The binder, a nanobody, covered a patch of β-strands and adjoining loops on MliC, the membrane-bound inhibitor of c-type lysozyme from Pseudochrobactrum asaccharolyticum. All structures and binding effects described here were predicted by computation, and none was measured.

Target sequence: MKIIAGTALTTLAVLFSGATAFAAPTYLSCEFSGSQVFNFALDESKGTFGVYVPASGSERSAEGTFADGKASLNEGSVAWEIDLAKNTIIRDKRMVGEKDNGTCKSITAAESGFEE

Starting nanobody: QVKLQESGGGLVQPGGSLRLSCASSVPLSRFSAVGWYRQAPGKQRELVAGISRSGKPRYADSVKGRFTISRDDAKNTVFLQMNSLTTEDTAVYYCNAAVWTRDYHYDYWGQGTQVTVSS

The two are predicted to dock like this:
Amino acid sequence: MKIIAGTALTTLAVLFSGATAFAAPTYLSCEFSGSQVFNFALDESKGTFGVYVPASGSERSAEGTFADGKASLNEGSVAWEIDLAKNTIIRDKRMVGEKDNGTCKSITAAESGFEE
Amino acid sequence: QVKLQESGGGLVQPGGSLRLSCASSVPLSRFSAVGWYRQAPGKQRELVAGISRSGKPRYADSVKGRFTISRDDAKNTVFLQMNSLTTEDTAVYYCNAAVWTRDYHYDYWGQGTQVTVSS
């Protein structure tokens, strides 16, 4: 009658390598009054803020600001601020001092018009 | 093709004045607004002044009372008169023309003109 008791000492190695699981870019379609639509590509991991205009096919991207659940871009004549929790957007036409609000919905990359 | 060309920059002493010009290759009536931005080294680009198609001006708080924007539609030119200059006004000044249509949203930029305020 052989009883084999094995004591396994498990050494827990704590690896503090930051696994950077990049969040996929967020794509939004935002509508302003008069049925004017802009699509956005927001990539916090790269710090990029893209703007696409479905009506014309115009696309541009620049370094944005991501803080406090908001994404912002100052692209000169227009400044954008998107509230990602509320799915709302402010457009500031800075040279004329006009602000207006839009509402946003999540869309896919394929629906957005941005090049992949 | 829209082209914007700035001129009138240079070196000036504190308290001095300069007048910037921005010549457009197309009528200014093609734009929703035209204006001036500036960027100092290591700073973000900031609005200085804008003027609407109807001629209504708007200014950044830092330049109100010292700067005047105007437009001459017959000459396709936008002006920025800058008075009482300080060293904090040192920057590259860029002309901007904005088009905000139903179908697109667009900026045109000049190459910039250097303004240096120094003793």

Residues are numbered sequentially along each chain, not by an antibody scheme, and mutations always refer to the binder. Each candidate was built on the working design, the best one up to that point, and replaced it only if predicted to be better.

## Candidate 1: R58Y

In CDR2, the binder's Arg58 hydrogen-bonded to the backbone of target Arg94 and lay against Val96 and Gly97. With R58Y present, the predicted hold on the target tightened, and this became the working design. Tyrosine gave up the hydrogen bond but extended the contact to target Met95. Broader coverage of this largely nonpolar stretch probably outweighed the lost bond.

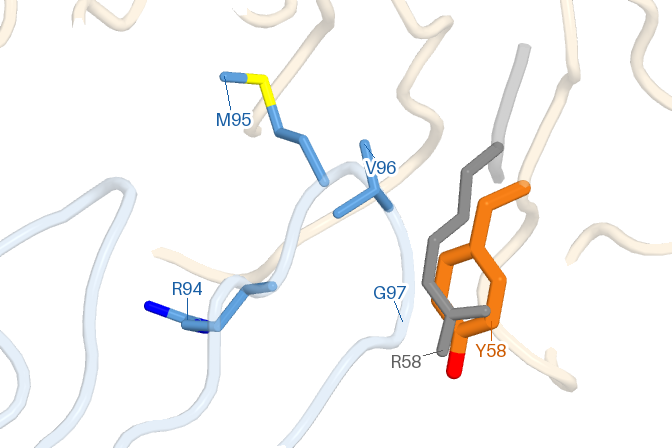
R58Y beside target Arg94, Met95, Val96 and Gly97, with the old side chain gray, the new one orange and target residues blue. Only one of the repeated predictions is pictured each time, with dashes for its possible hydrogen bonds; the discussion ignores those that don't recur across predictions.

## Candidate 2: Y58I+T101V+R102Y

The binder's Tyr58 covered target Met95 through Gly97. In CDR3, Thr101 and Arg102 bonded through their backbones to target Gln36, and Arg102 also bonded to the target's Gly34 backbone. The variant was predicted to perform worse than the working design. Ile58 fell short of Gly97, the CDR3 pair lost those bonds, and the binder's His105 lost contact with target Arg91. Any of these losses could have contributed.

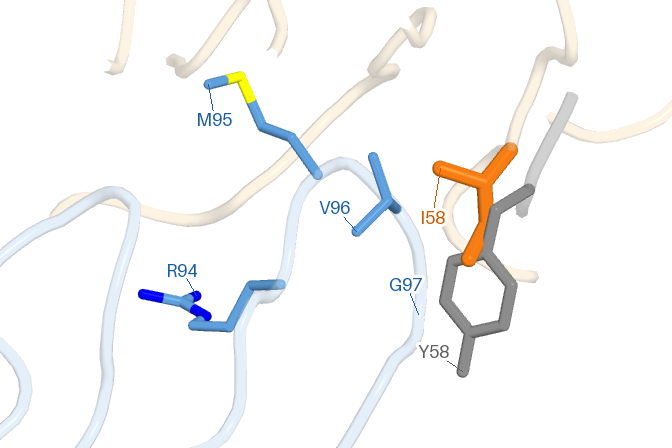
Y58I with target Arg94, Met95, Val96 and Gly97.

## Candidate 3: G50E+D103N+H105R

The binder's Gly50 in CDR2 grazed target Met95, while Asp103 in CDR3 touched target Ala55 and made a backbone hydrogen bond to Ser56. Its His105 sat against target Phe38, Val78, Trp80 and Arg91, hydrogen-bonding to the last. According to the model, these mutations greatly decreased binding. No reliable pose emerged. An arginine beside target Arg91 may have been repelled, or glutamate may not have fitted in glycine's space.

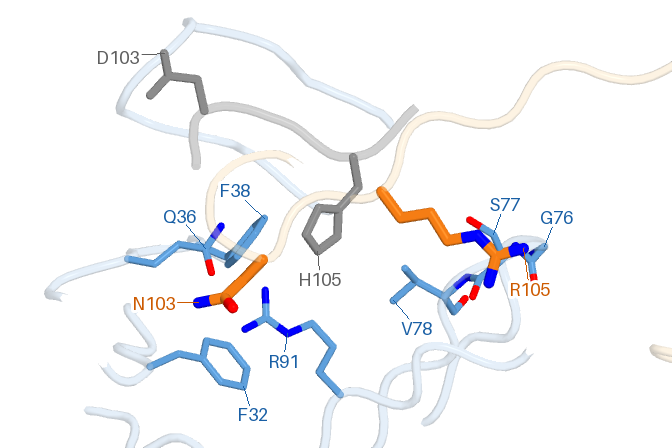
H105R and D103N laid onto the earlier design's pose, with target residues including Gln36, Phe38, Val78 and Arg91.

## Candidate 4: A33D+Y58R+A98Y

The binder's Ala33 in CDR1 and Tyr58 both rested on target Met95, and Ala98 in CDR3 brushed Ser77 and Met95. Once mutated, the binder was expected to grip far more loosely than the working design, and it could not be placed with confidence. Y58R undid the earlier gain, while a charge at 33 and a large ring at 98 plausibly suited the space around the methionine poorly.

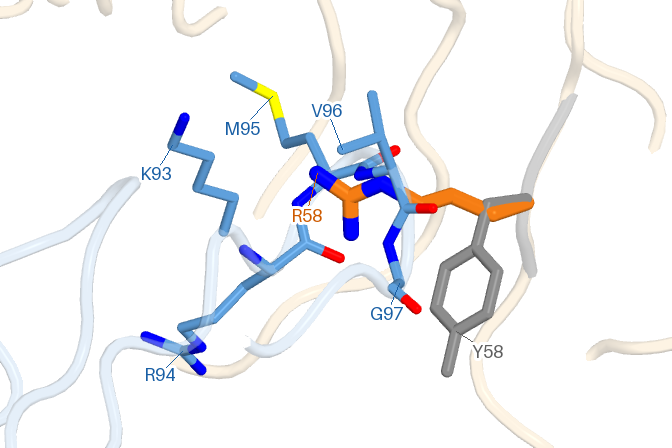
Y58R laid onto the earlier design's pose, beside target Lys93 through Gly97.

## Candidate 5: V34M

The binder's Val34 in CDR1 had only marginal contact with target Met95. For predicted binding, V34M was inconsequential, and it was not kept. Methionine made the same faint contact, consistent with a side chain that usually points into the nanobody core.

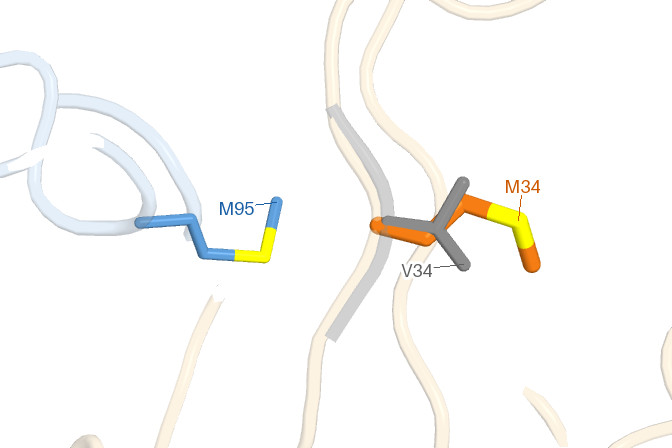
V34M near target Met95.

## Candidate 6: Y104G

In CDR3, the binder's Tyr104 lightly touched target Val53 and Ser56. Predicted affinity improved with Y104G, which joined R58Y in the working design. Glycine only skimmed target Gln36, Phe38 and Val53. Elsewhere, the binder's Tyr37 lost contact with target Gly76, Asp103 with Ala55, and Arg102 with its hydrogen-bond partner Gln36. The contacts did not explain the gain, although the bulky ring may have been an awkward fit.

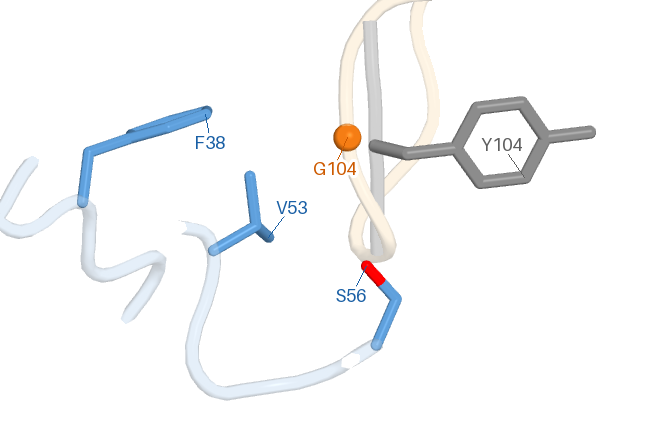
Y104G with target Phe38, Val53 and Ser56.

## Candidate 7: V34I+N96S+D103L

The binder's Val34 bordered target Met95, Asn96 in CDR3 pressed against it, and Asp103 bonded through its backbone to target Ser56. With these mutations present, the modelled hold stayed about the same, and the working design stood. Leu103 kept the backbone bond and settled against target Ala55 and Ser56. That may have offset weaker contact from the binder's Ser96 to Met95 and the separation of framework Trp109 from target Gly76.

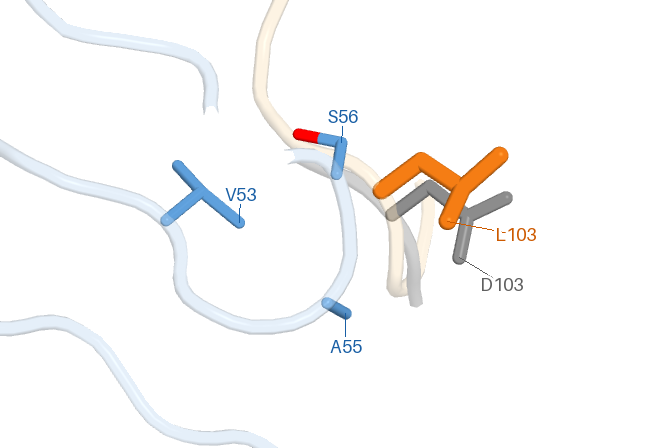
D103L with target Val53, Ala55 and Ser56.

## Candidate 8: H105P

The binder's His105 occupied the pocket formed by target Phe38, Val78, Trp80 and Arg91. The H105P variant performed far worse than the working design in the prediction. Proline still met the nonpolar residues but lost Arg91, hydrogen bond included. The binder's Asp107 also stopped resting on target Ser77, while Trp100 gained a backbone bond to Gln36. Proline's rigid backbone probably compounded the lost bond by distorting CDR3.

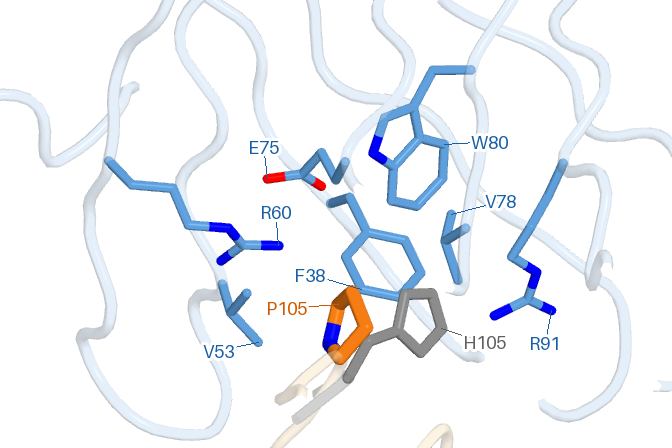
H105P among target residues including Phe38, Val78, Trp80 and Arg91.

## Candidate 9: H105N

H105N replaced the same histidine, which combined ring contacts with a hydrogen bond to target Arg91. According to the model, the mutation decreased binding. Asparagine touched target Phe38 and Val78 but neither Trp80 nor Arg91. Polarity alone appeared insufficient in a pocket that also called for histidine's reach and flat surface.

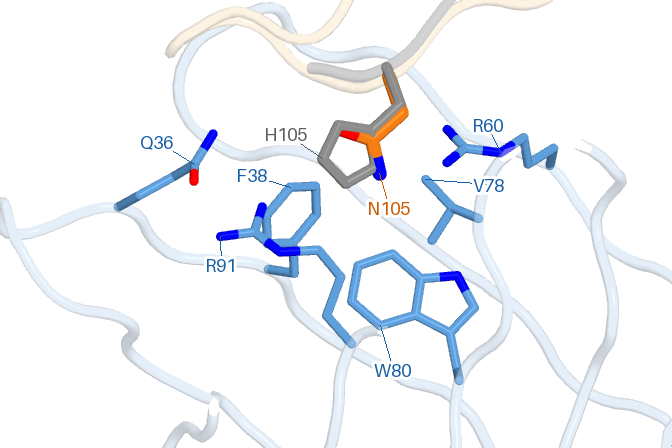
H105N among target residues including Phe38, Val78, Trp80 and Arg91.

## Candidate 10: R102T+D103I+D107L

The binder's Arg102 bonded to the backbone of target Gly34, and Asp103 made its backbone bond to Ser56. Asp107, also in CDR3, hydrogen-bonded to both the backbone and side chain of target Ser77. The mutated binder was predicted to grip far more loosely, and no dependable complex was obtained. D107L was a likely but unproven cause, since leucine's side chain cannot form hydrogen bonds.

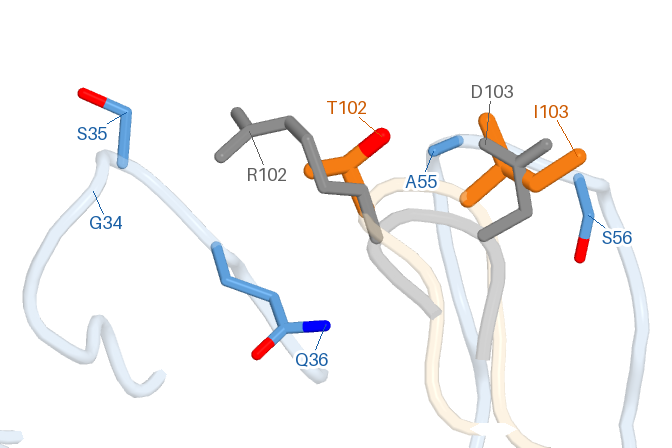
R102T and D103I with target Gly34, Ser35, Gln36, Ala55 and Ser56.

## Candidate 11: V34T+I51Y+A98G

The binder's Val34, Ile51 in CDR2 and Ala98 all lay at the fringe of target Met95, with Ala98 also near Ser77. For computed binding, the combination was very harmful. Gly98 no longer reached Met95, the binder's Tyr37 shifted from Met95 to target Gly76, and Arg102 traded its bond to target Gly34 for a backbone bond to Gln36. These modest changes did not fully explain the drop, which may have reflected disturbed packing within the nanobody.

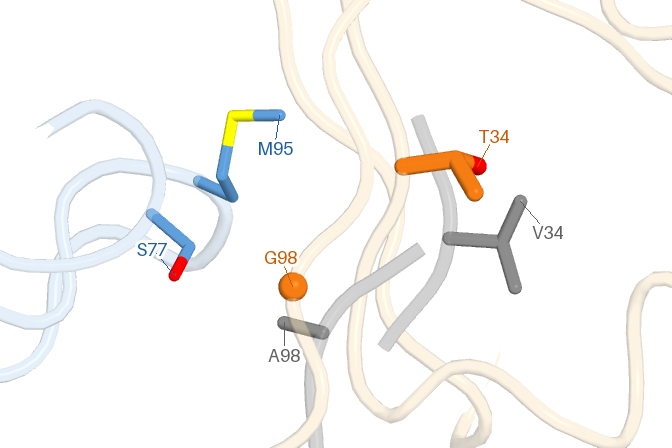
A98G and V34T with target Ser77 and Met95.

## Candidate 12: S54G

The binder's Ser54 in CDR2 had no consistent contact with the target. Predicted affinity was retained with S54G, and the mutation was not adopted. Glycine likewise stayed clear of the target, which probably explained the indifference.

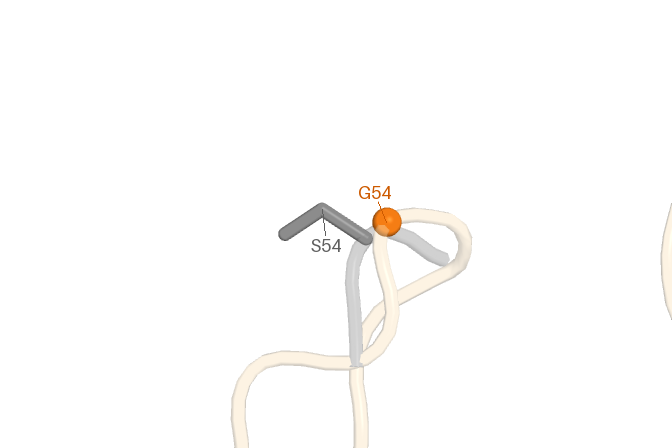
S54G, with no target residue close enough to be drawn.

## Candidate 13: S54G+Y58N+H105P

The binder's Ser54 lay off the interface, Tyr58 covered target Met95 through Gly97, and His105 filled the pocket at target Arg91. With these mutations present, the predicted hold loosened sharply. Asn58 bonded to the target's Arg94 backbone and touched Val96 but left Met95 and Gly97. Pro105 again missed Arg91, and the binder's Thr101, Arg102 and Trp109 lost contacts. H105P had caused a large drop alone and probably dominated here.

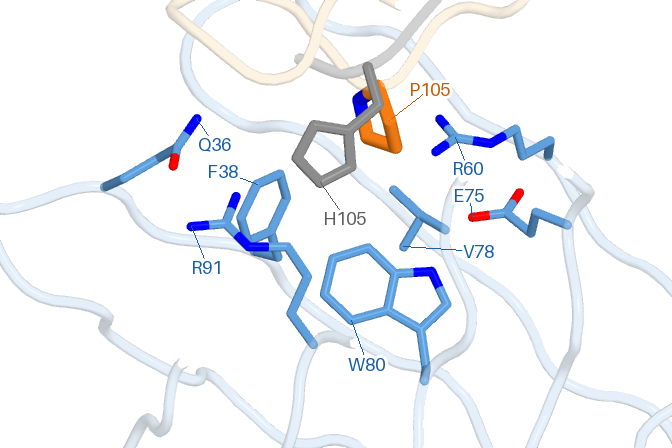
H105P with target residues including Gln36, Phe38, Val78, Trp80 and Arg91.

## Candidate 14: A98M+Y106F+D107S

In the binder's CDR3, Ala98 grazed target Ser77 and Met95, Tyr106 grazed Ser56, and Asp107 was hydrogen-bonded to Ser77. The variant was predicted to perform far worse than the working design, and its placement was uncertain. Serine may have been too short to replace aspartate's bonds, or methionine may have crowded position 98.

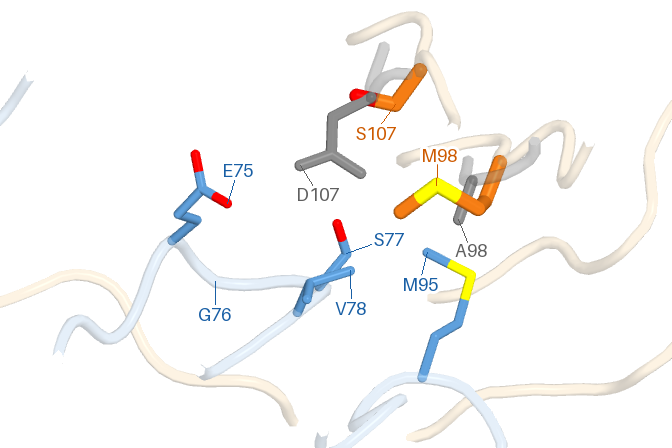
A98M and D107S with target Glu75 through Val78 and Met95.

## Candidate 15: V34M

V34M was tested again, now alongside Y104G, with the binder's Val34 still at the edge of target Met95. According to the model, it left binding essentially unaffected, and it was not retained. The contact remained faint, again suggesting little direct role for this side chain.

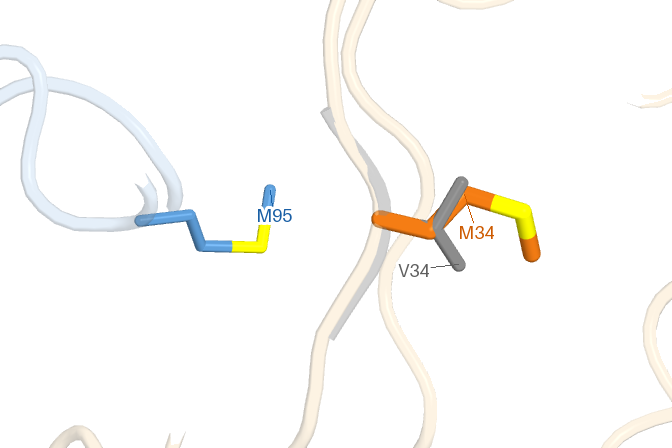
V34M beside target Met95.

## Candidate 16: Y58G

Y58G removed the binder ring that lay across target Met95, Val96 and Gly97. The resulting binder was expected to grip more loosely than the working design. Glycine kept only a trace of contact with Met95, and the binder's Asn96 also came away from that residue. The side chain at 58 therefore seemed to contribute through the surface it covered.

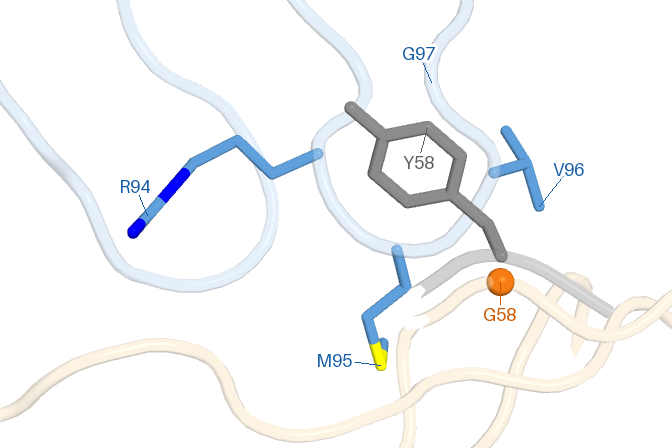
Y58G with target Arg94, Met95, Val96 and Gly97.

## Candidate 17: R102K

The binder's Arg102 donated a hydrogen bond to the backbone of target Gly34. For predicted binding, R102K made little difference, and the working design was unchanged. Lysine lost the bond and only brushed target Gln36 and Ala55, which suggested that the bond was worth little.

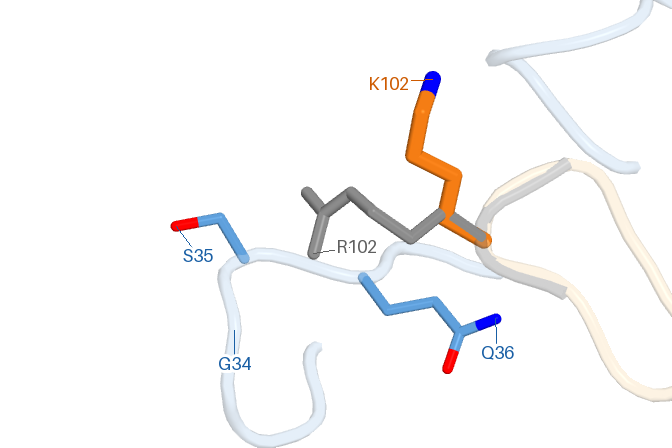
R102K with target Gly34, Ser35 and Gln36.

## Candidate 18: Y58R+R102G+H105I

The binder's Tyr58 lay on target Met95 through Gly97, Arg102 bonded to target Gly34, and His105 bonded to Arg91 in the pocket. Computed affinity diminished relative to the working design. Arg58 lost Met95, Gly102 lost the Gly34 bond, and Ile105 kept the nonpolar contacts but lost Arg91. A new hydrogen bond from the binder's Tyr106 to target Ser56 did not appear to compensate. Earlier single mutations pointed to 58 and 105 as the likelier causes.

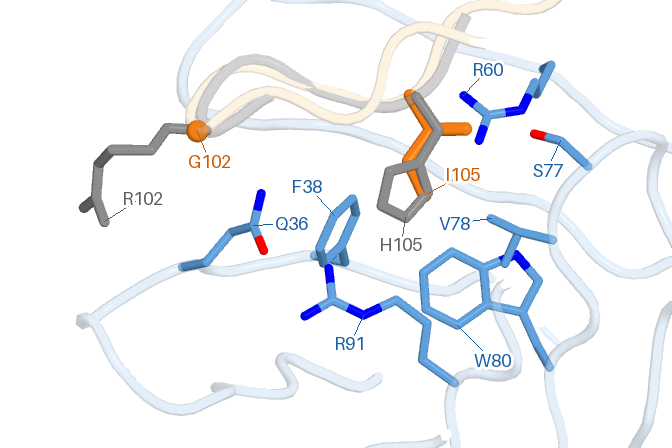
H105I and R102G with target residues including Gln36, Phe38, Val78, Trp80 and Arg91.

## Candidate 19: Y58E+R102N+G104E

The binder's Tyr58 spanned target Met95 through Gly97, Arg102 bonded to target Gly34, and Gly104 skimmed Gln36, Phe38 and Val53. With these mutations present, the predicted hold tightened, and all were carried forward.

Glu58 preserved tyrosine's contacts, presumably in part through its aliphatic stem, and Asn102 made a backbone bond to target Gln36 in place of the Gly34 bond. Glu104 lay against target Val53 and Ser56, hydrogen-bonded to target Ser56 and Ser58, and formed a salt bridge with target Arg60. The binder's Asp103 exchanged its Ser56 bond for contact with Ala55, and Asp107 gained contact with target Gly76. The polar network around Glu104 was the most plausible source of the gain, but no variant isolated it.

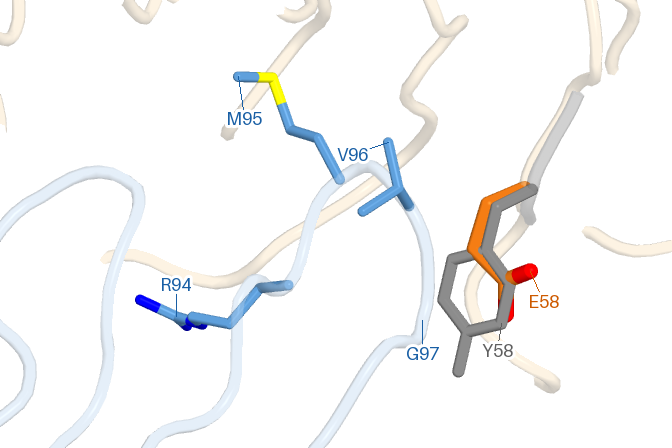
Y58E with target Arg94, Met95, Val96 and Gly97.

## Final design and target preferences

Candidate 19 was the best design overall, differing from the start by R58E+R102N+Y104E. It was predicted to bind far better than the starting nanobody, with a confidently modelled interface.

Final sequence: QVKLQESGGGLVQPGGSLRLSCASSVPLSRFSAVGWYRQAPGKQRELVAGISRSGKPEYADSVKGRFTISRDDAKNTVFLQMNSLTTEDTAVYYCNAAVWTNDEHYDYWGQGTQVTVSS

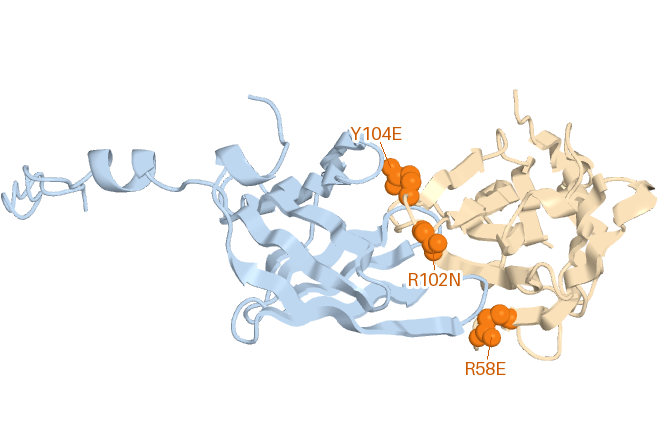
The final complex, with the target pale blue, the binder pale orange and side chains that differ from the start shown as orange spheres.

The predictions favored histidine at binder position 105, where it both lay against target Phe38, Val78 and Trp80 and hydrogen-bonded to Arg91. At 104, glycine was preferred to tyrosine, and the best design placed glutamate there, facing target Ser56, Ser58 and Arg60. At 58, they favored a side chain spanning target Met95 through Gly97, as tyrosine and glutamate did.

The binder's Ala33, Tyr37 and Leu47 supplied further nonpolar contact with target Met95. Its Trp100 and Asp107 hydrogen-bonded to target Ser77, with Trp100 also resting on Lys93 and Val96, although none of these binder residues was tested alone. Binder positions 34, 54 and 102 tolerated the single substitutions tried.

The predictions argued against replacing His105, especially with proline, and against stripping away the side chain at 58. Less certainly, because the evidence came only from combined mutations, they also disfavored losing Asp107, changing Ala98, or introducing charge at binder positions 33 and 50 beside the target's Met95.